Editing an antibody Fv against a Streptomyces DUF2171 protein

The target was a DUF2171 domain-containing protein from Streptomyces: MTHGEPTGPAAFAPERGSFAVDGRDGRVGRVMGHVGPSVQLRPPGGGTEWDCPLELLKVAQPADVLRARLSEVNWEGQLPR

The starting Fv, with its heavy and light chains each numbered sequentially, was: VH: EVKLLESGPGLVAPSESLSITCTISGFSLSNPIVSWIRQPPGKGLEWLGVIWERGNTDFNSLFKSRLSITRDNSKSQVFLEMDSLQTDDTAMYYCAKEDKNDNLQYWGQGTSVTVSS VL: EIVMTQSPKFMSTSIGDRVNITCKATQNVVGLITWYQQKPGQSPQALIFLGAKHFTGVPARFTGSGSGTDFTLTINNVKSEDLADYFCLQDDGPQKTFGSGTKLEIK

Backbone model:
Amino acid sequence: MTHGEPTGPAAFAPERGSFAVDGRDGRVGRVMGHVGPSVQLRPPGGGTEWDCPLELLKVAQPADVLRARLSEVNWEGQLPR
Amino acid sequence: EVKLLESGPGLVAPSESLSITCTISGFSLSNPIVSWIRQPPGKGLEWLGVIWERGNTDFNSLFKSRLSITRDNSKSQVFLEMDSLQTDDTAMYYCAKEDKNDNLQYWGQGTSVTVSS
Amino acid sequence: EIVMTQSPKFMSTSIGDRVNITCKATQNVVGLITWYQQKPGQSPQALIFLGAKHFTGVPARFTGSGSGTDFTLTINNVKSEDLADYFCLQDDGPQKTFGSGTKLEIK
């Protein structure tokens, strides 16, 4: 995470392993690394990782992570209501 | 049914290296996400590191310089290497696999490692 | 690194009691936490994920609550088989971190 940027949304630079929201479509992912001006995001439960420009990332809130992970719960014999 | 089994040396001399194998069986035929965890006698759980489905790794910063995690998918095995062991590295060592919901749900029974002269 | 501090370290209780075990994080845990039970001589077993959801087979008397930095595992109507160590786990950031642990004994 770098310093010297404004404290607003444009200063958001999530650490590897933390969650973020892709501001383009609301997808939630875990940061797996940085690729140039983008971060690579892993979807909850796995699958194809994708790149999101750093400036389009939003801070993930607990509700975002809960929502995204609940959509994946039903495989282990636990079905969401 | 997913099962994990750790296999290690039991006894290691101080300053030597530890090598533990986690063998995974059951429905998990993909590249499993596996963490290593240890538990010193009478103490809590310490997460050591993880190998992700793509083969990249992350480690506990306190141990990072001494750890390596690798995988052989043809044998369904994950390996922990740890260097420069001291007596306070004596612990039960576990491997654990994540479920599809990203939880550490499947644990091996553990293998005991004692570091002693 | 996010440090997870559990309270109490040790608790002695009676069958039928209600027990609260807390985890406090040094910073917000966005990914929510998981609770584990470790009975004597056994590997940890998962109880609660996403702060409050039950793994399959976990009795309803185990409940999870809290968010942000403060999380609680509640055991209602304690039974003899609840004798165990209990751990929380956070998975928000570069490292996973277990809580310091709580040993529950039954009088």
């Amino acid at each position: 995470m770098t310093h010297g940027e404004p404290t607003g949304p444009a200063a958001f630079a999530p650490e590897r392993g933390s969650f973020a929201v892709d501001g383009r479509d609301g997808r939630v992912g875990r940061v797996m690394g940085h690729v140039g001006p983008s971060v690579q995001l892993r979807p909850p439960g796995g699958g194809t990782e994708w790149d999101c420009p750093l400036e389009l990332l939003k801070v993930a809130q607990p509700a975002d992570v809960l929502r995204a992970r609940l959509s994946e719960v039903n495989w282990e014999g636990q079905l969401p209501r | 049914e997913v099962k994990l089994l750790e296999s290690g040396p039991g006894l290691v001399a101080p300053s030597e290296s530890l090598s533990i194998t986690c063998t995974i069986s059951g429905f998990s035929l993909s590249n499993p996400i596996v963490s290593w965890i240890r538990q010193p006698p009478g103490k809590g759980l310490e997460w050591l590191g993880v190998i992700w489905e793509r083969g990249n790794t992350d480690f506990n910063s306190l141990f990072k310089s001494r750890l390596s995690i690798t995988r052989d998918n043809s044998k369904s095995q994950v390996f922990l290497e740890m260097d420069s062991l001291q007596t306070d590295d004596t612990a039960m060592y576990y491997c654990a696999k994540e479920d599809k919901n990203d939880n550490l749900q499947y644990w091996g029974q553990g293998t005991s490692v004692t570091v002693s002269s | 690194e996010i440090v997870m501090t559990q309270s109490p370290k040790f608790m002695s209780t009676s069958i039928g009691d209600r027990v609260n075990i807390t985890c406090k994080a040094t910073q917000n845990v966005v990914g929510l936490i998981t609770w584990y039970q470790q009975k004597p001589g056994q590997s940890p077993q998962a109880l609660i994920f996403l702060g409050a959801k039950h793994f399959t087979g976990v009795p309803a008397r185990f409940t999870g609550s809290g968010s942000g930095t403060d999380f609680t595992l509640t055991i209602n109507n304690v039974k003899s088989e609840d004798l165990a160590d209990y751990f929380c786990l956070q998975d928000d950031g570069p490292q996973k971190t277990f809580g310091s642990g709580t040993k529950l004994e039954i009088k």

Nothing was measured experimentally; all structures and binding effects are computational predictions.

The first design introduced heavy E53K + light V30Q, and the result was a large decline in predicted binding. Heavy Glu53 had formed a salt bridge with target Arg42, while light Val30 had rested against target Ala60, Gln61, Pro62 and Val65. The variant could not be placed reliably. Lysine may have repelled the arginine, or glutamine may have suited the largely nonpolar patch poorly. The starting Fv remained the parent sequence.

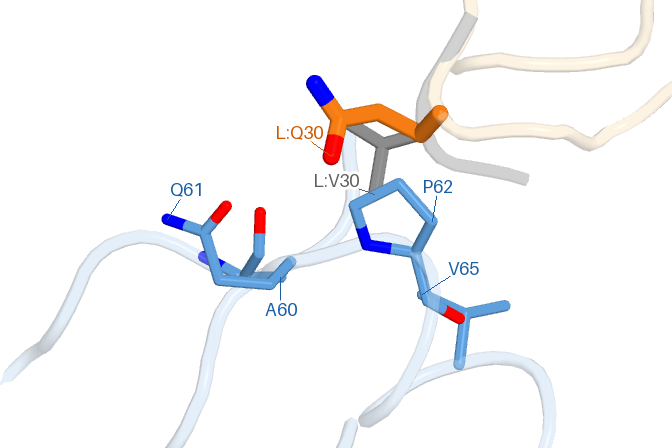
Light V30Q overlaid on the parent's pose near target Ala60, Gln61, Pro62 and Val65, with the old side chain gray, the new orange and target residues blue. Only one of the repeated predictions is pictured each time, with dashes for its possible hydrogen bonds; the discussion ignores those that don't recur across predictions.

Heavy E53Y + heavy N56L was likely a major setback. Tyrosine removed the charge that had paired with target Arg42, and leucine replaced an asparagine that only grazed target Arg16 and Met32. No dependable binding mode emerged. Both designs lacking heavy Glu53 had fared badly, suggesting that its salt bridge mattered, although neither changed it alone.

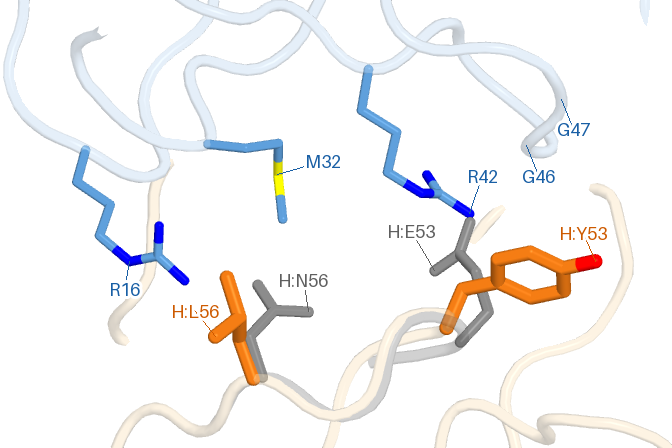
Heavy E53Y + heavy N56L overlaid on the parent's pose near target Arg16, Met32 and Arg42.

The binder bearing heavy N56L + heavy N101D was predicted to engage the target far less tightly than the parent sequence. Heavy Leu56 gained packing against target Met32. Heavy Asp101 kept a backbone hydrogen bond to target Arg69 but lost contact with target Val73, perhaps because a carboxylate is costly to bury beside a nonpolar side chain.

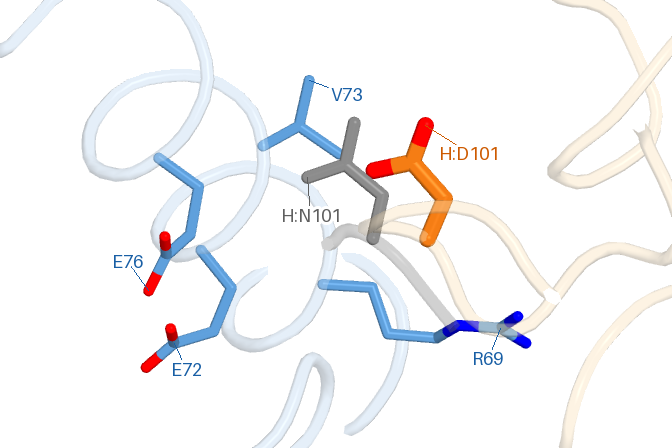
Heavy N101D beside target Arg69, Glu72, Val73 and Glu76.

Heavy R54Y + light D91E was, by prediction, a loser for binding by a wide margin. Heavy Arg54 had made a salt bridge with target Glu49, and light Asp91 another with target Arg30. Tyrosine removed one charge, and the longer glutamate may have misplaced the other, but the modelled complex was too uncertain to tell.

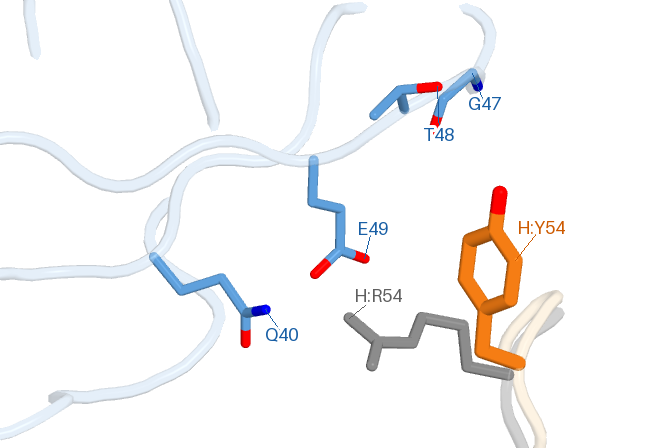
Heavy R54Y overlaid on the parent's pose near target Gln40, Thr48 and Glu49.

Compared with the parent sequence, light F49S + light G93D produced much looser predicted binding. Light Phe49, a framework residue, had covered target Val73, and light Gly93 had shared a backbone hydrogen bond with target Gly17. No reliable pose was found. Serine offers little nonpolar surface, and aspartate may have crowded the close approach of the backbones.

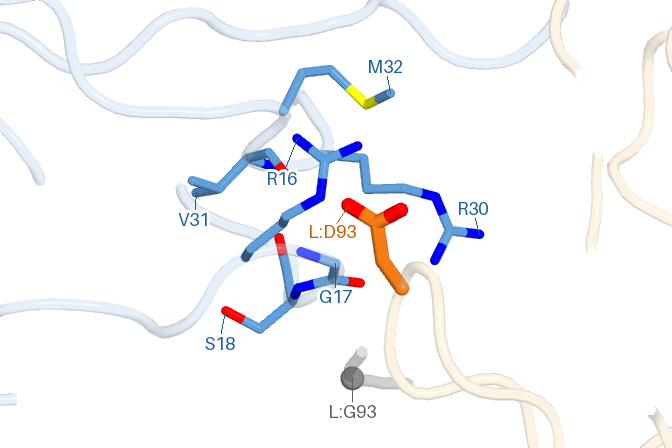
Light G93D overlaid on the parent's pose near target Gly17, Ser18 and Arg30.

In the heavy R54S + light D91L variant, predicted recognition of the target was far poorer than in the parent sequence. The salt bridges to target Glu49 and Arg30 disappeared, and the Fv docked differently, with heavy Ser54 against target Arg24 and light Leu91 just reaching target Gln61. One or both charge pairs probably helped set the original orientation.

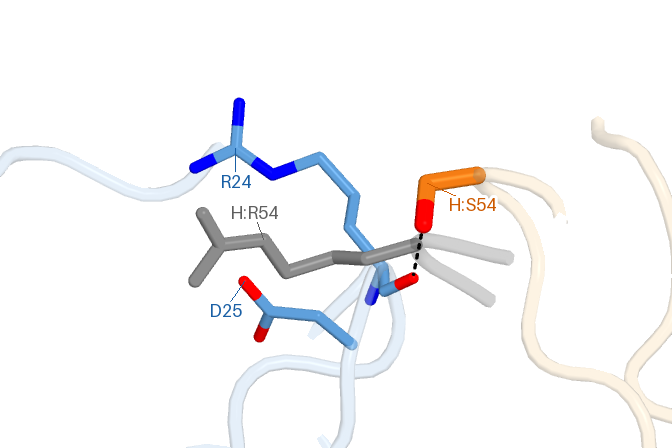
Heavy R54S near target Arg24 and Asp25, with the parent overlaid on the new pose.

Introducing light L50F + light T56L gave a decline in predicted binding. Light Leu50 had fitted against Leu66, Arg69 and Leu70 on a target helix. Phenylalanine lost the contact with target Leu66, suggesting that a flat ring fitted less well than a branched chain, and heavy Asn101 lost its hydrogen bond to target Arg69. Light position 56 stayed peripheral.

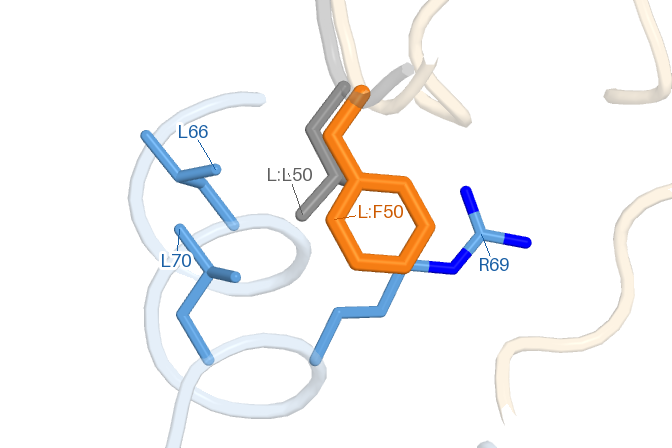
Light L50F beside target Leu66, Arg69 and Leu70.

Heavy D58V + light D92W was likely an improvement. Light Asp92 had hardly engaged the target, whereas tryptophan spread across target Phe19, Ala60, Gln61, Pro62 and Val65, partly taking over from light Val30. Heavy Val58 traded a salt bridge with target Arg16 for packing, and heavy Asn56 gained a hydrogen bond to the backbone of target Met32. Burial of the broad indole ring plausibly helped, although its effect was not isolated. Both edits entered the parent sequence.

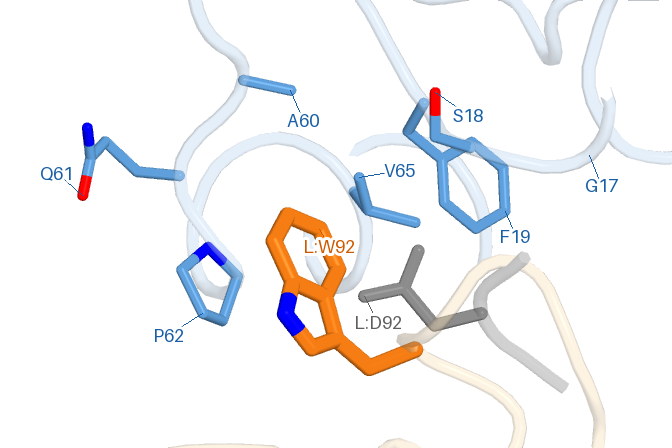
Light D92W beside target Phe19, Ala60, Gln61, Pro62 and Val65.

The binder bearing heavy D99F + light P94L was expected to hold the target much less tightly than this new parent. Heavy Asp99 had made a backbone hydrogen bond to target Arg81, and light Pro94 had lain against target Glu15, Gly17 and Ser18. Either edit might have reshaped its loop, but there was no trustworthy pose to show how.

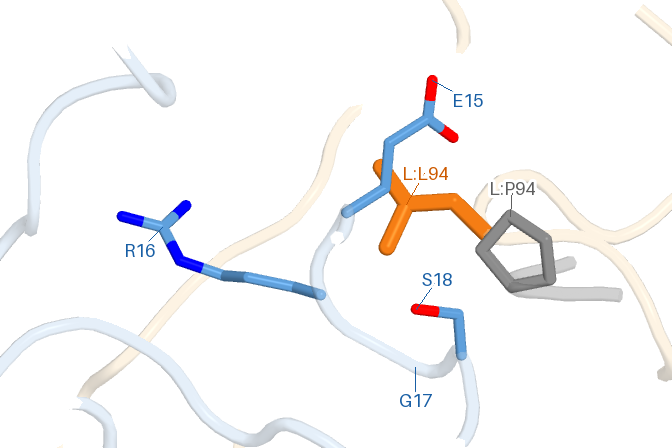
Light P94L beside target Glu15, Arg16, Gly17 and Ser18.

Heavy V58D + heavy K100R counted as a loser for predicted binding. Heavy Asp58 restored the salt bridge with target Arg16, and heavy Arg100 reached beyond target Arg81 to Gly77, Leu79 and Pro80. However, heavy Asn56 let go of target Met32, and light Pro94 of target Ser18. Contacts with the target's possibly flexible tail may have been poor compensation.

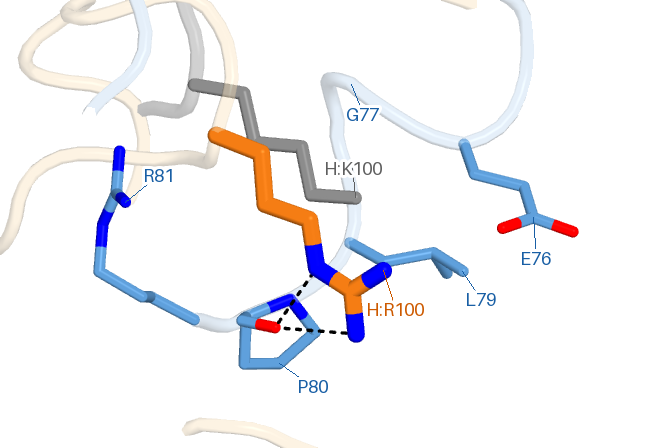
Heavy K100R beside target Gly77, Leu79, Pro80 and Arg81.

Relative to the parent sequence, heavy T57R + heavy Y106W produced roughly equivalent computed binding. Heavy position 57 lost its backbone hydrogen bond to target Arg16, and heavy position 106 its packing against target Pro80, while heavy Asp102 gained a salt bridge with target Arg30. The lost contacts were presumably minor or offset. Neither edit was kept.

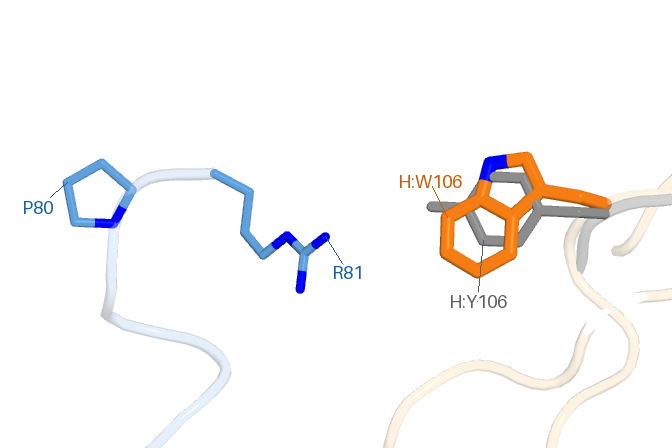
Heavy Y106W near target Pro80 and Arg81.

In the heavy K100Y + light P94H variant, modelled recognition was much poorer than in the parent sequence. Heavy position 100 shifted from target Arg81 to Gly45, and light His94 kept the proline's contacts while adding a hydrogen bond to target Glu15. These local changes did not explain the decline, but light Leu50 and Lys53 both lost contact with target Leu70, hinting at a disturbed fit along the helix.

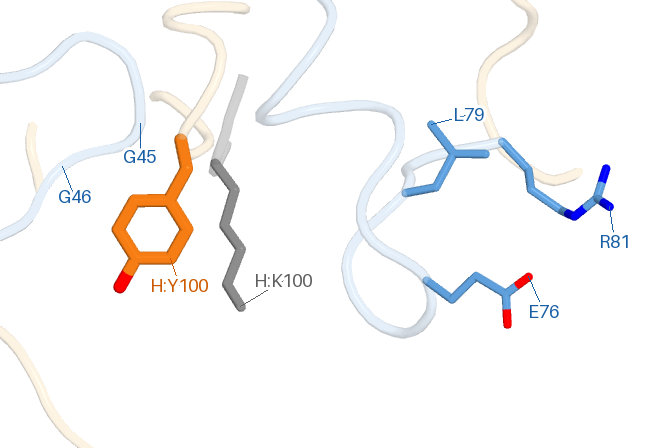
Heavy K100Y near target Gly45, Glu76 and Arg81.

Introducing heavy D102G + light K53L brought a steep decline in predicted binding. Heavy Asp102 had formed salt bridges with target Arg42, Arg69 and Arg81, whereas glycine merely brushed target Pro44. Light Leu53 kept contact with target Val73 but not Leu70. Leaving clustered arginines without that countercharge was a likely cause, though the helix contact may also have counted.

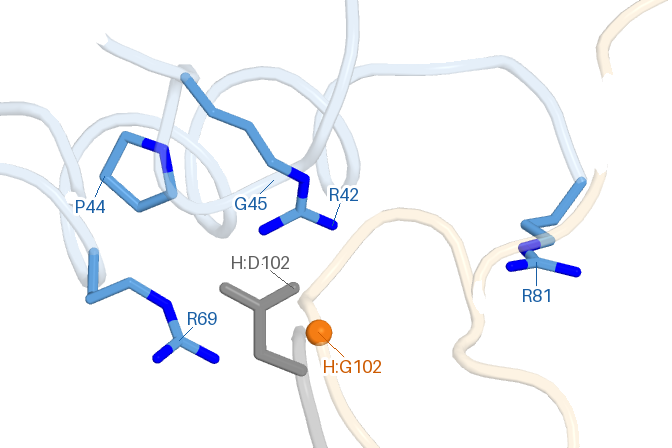
Heavy D102G near target Arg42, Pro44, Arg69 and Arg81.

Heavy Y106P + light G31S came out as a loser for computed binding. Proline gave up the tyrosine's packing against target Pro80, and serine lost the glycine's faint contact with target Leu66. Packing elsewhere on target Arg30, Ala60 and Leu70 also diminished, so altered backbone preferences may have shifted the neighbouring loops.

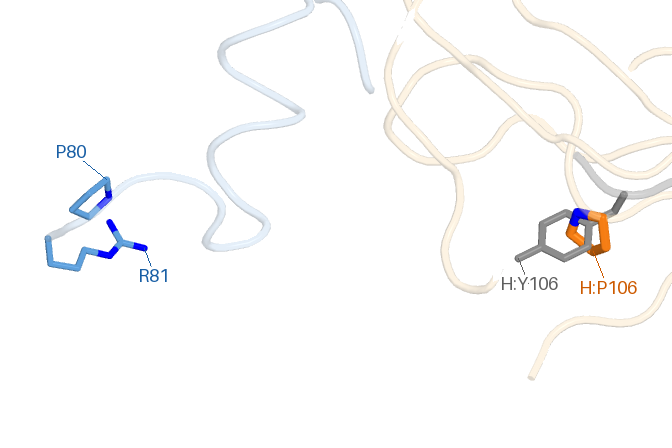
Heavy Y106P near target Pro80 and Arg81.

Against the parent sequence, heavy I33R + light G93S produced far looser modelled binding. Heavy Ile33 had made only glancing contacts, but arginine put a positive charge close to target Arg30 and Arg42, where repulsion would be expected. Light Ser93 scarcely touched the target, although losing the glycine's flexibility could also have hurt.

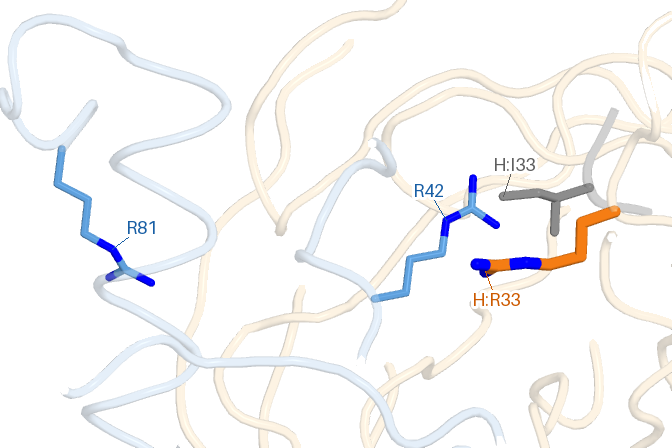
Heavy I33R near target Arg42 and Arg81.

In the heavy N101F + light K96F variant, predicted recognition was improved over the parent sequence. Heavy Asn101, by now only loosely engaged, gave way to a ring that lay against target Gly45, Arg69, Glu72 and Val73. Light Lys96 had held a like charge near target Arg30; phenylalanine packed against that arginine, which also gained a salt bridge with heavy Asp102. Added burial and relief of repulsion may both have contributed. Both edits were carried forward.

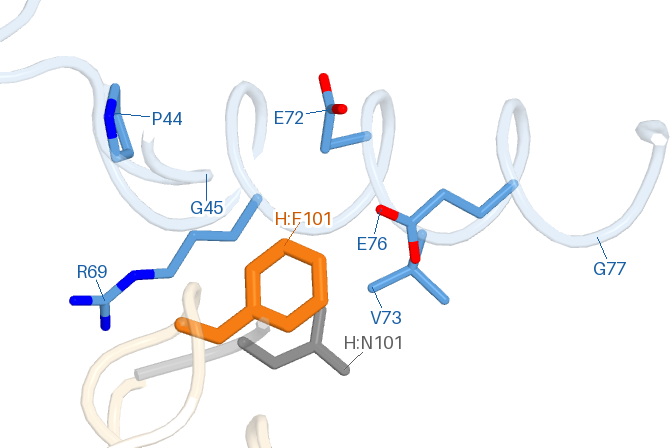
Heavy N101F beside target Gly45, Arg69, Glu72 and Val73.

Introducing heavy F101M + light F96I led to a large drop in predicted binding. Heavy Met101 touched target Glu72 and made a backbone hydrogen bond to target Arg69, but no longer covered target Gly45 or Val73. Light Ile96 made no consistent contact. Hydrophobicity alone therefore seemed insufficient, with aromatic size or shape mattering at one or both positions.

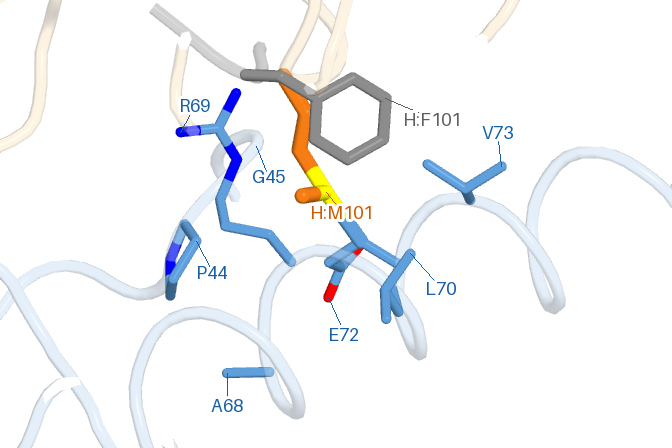
Heavy F101M near target Gly45, Arg69, Glu72 and Val73.

Heavy W52Y + light V30A was likely an improvement. Heavy Tyr52 kept the tryptophan's packing against target Met32 and Arg42 but not Arg30, and light Ala30 touched target Pro62 and Leu66 just as valine had. The contacts did not explain the gain, though smaller side chains may have eased crowding around the rings added earlier. Both edits were kept.

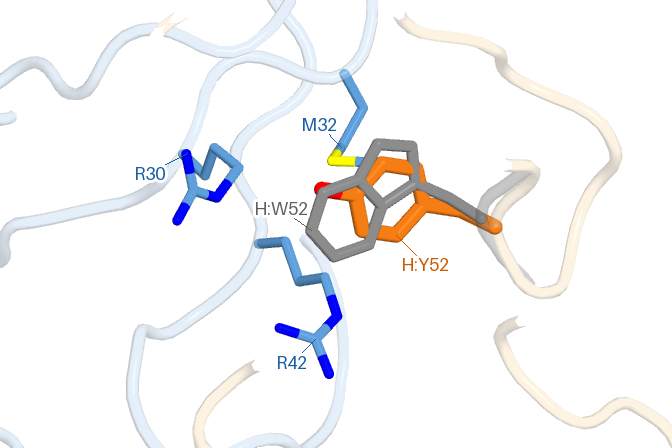
Heavy W52Y beside target Arg30, Met32 and Arg42.

The best design overall combined heavy W52Y + D58V + N101F with light V30A + D92W + K96F. Its interface was modelled with confidence, and it was predicted to bind far better than the starting Fv.

Its sequence was: VH: EVKLLESGPGLVAPSESLSITCTISGFSLSNPIVSWIRQPPGKGLEWLGVIYERGNTVFNSLFKSRLSITRDNSKSQVFLEMDSLQTDDTAMYYCAKEDKFDNLQYWGQGTSVTVSS VL: EIVMTQSPKFMSTSIGDRVNITCKATQNVAGLITWYQQKPGQSPQALIFLGAKHFTGVPARFTGSGSGTDFTLTINNVKSEDLADYFCLQDWGPQFTFGSGTKLEIK

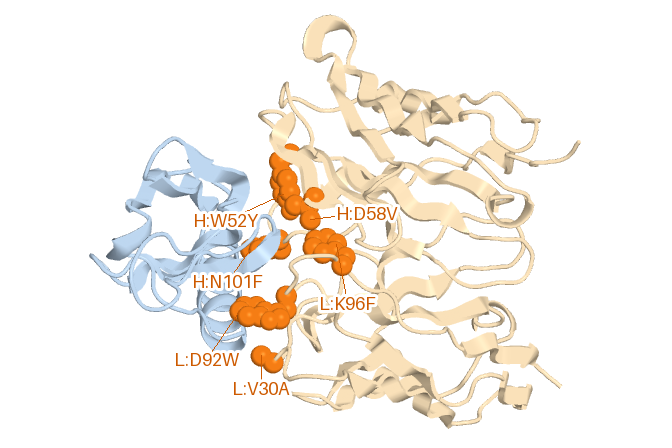
The final complex, with the target pale blue, the binder pale orange and side chains that differ from the start as orange spheres.

Taken together, the predictions favored acids facing the target's arginines: heavy Asp102 among target Arg30, Arg42 and Arg69, supported by heavy Glu53 and light Asp91. Positive side chains fitted where they met target acids, with heavy Arg54 at target Glu49 and heavy Lys100 at target Glu72 and Glu76.

Around these charges, they favored aromatic rings: light Trp92 over the target patch from Phe19 to Pro62, heavy Phe101 against target Arg69 and Val73, light Phe96 on target Arg30, and heavy Tyr52 on target Met32 and Arg42. Smaller nonpolar residues completed the interface, with light Ala30, Leu32 and Leu50 along the target helix, and heavy Val58 and light Pro94 on the target stretch from Glu15 to Ser18.

The predictions disfavored designs that removed the central salt bridges, placed positive charge near target Arg30 and Arg42, replaced both added phenylalanines with aliphatic residues, altered light Gly93 or Pro94, or lost packing on target Leu70. Because the edits came in pairs, each single-position preference remains an inference.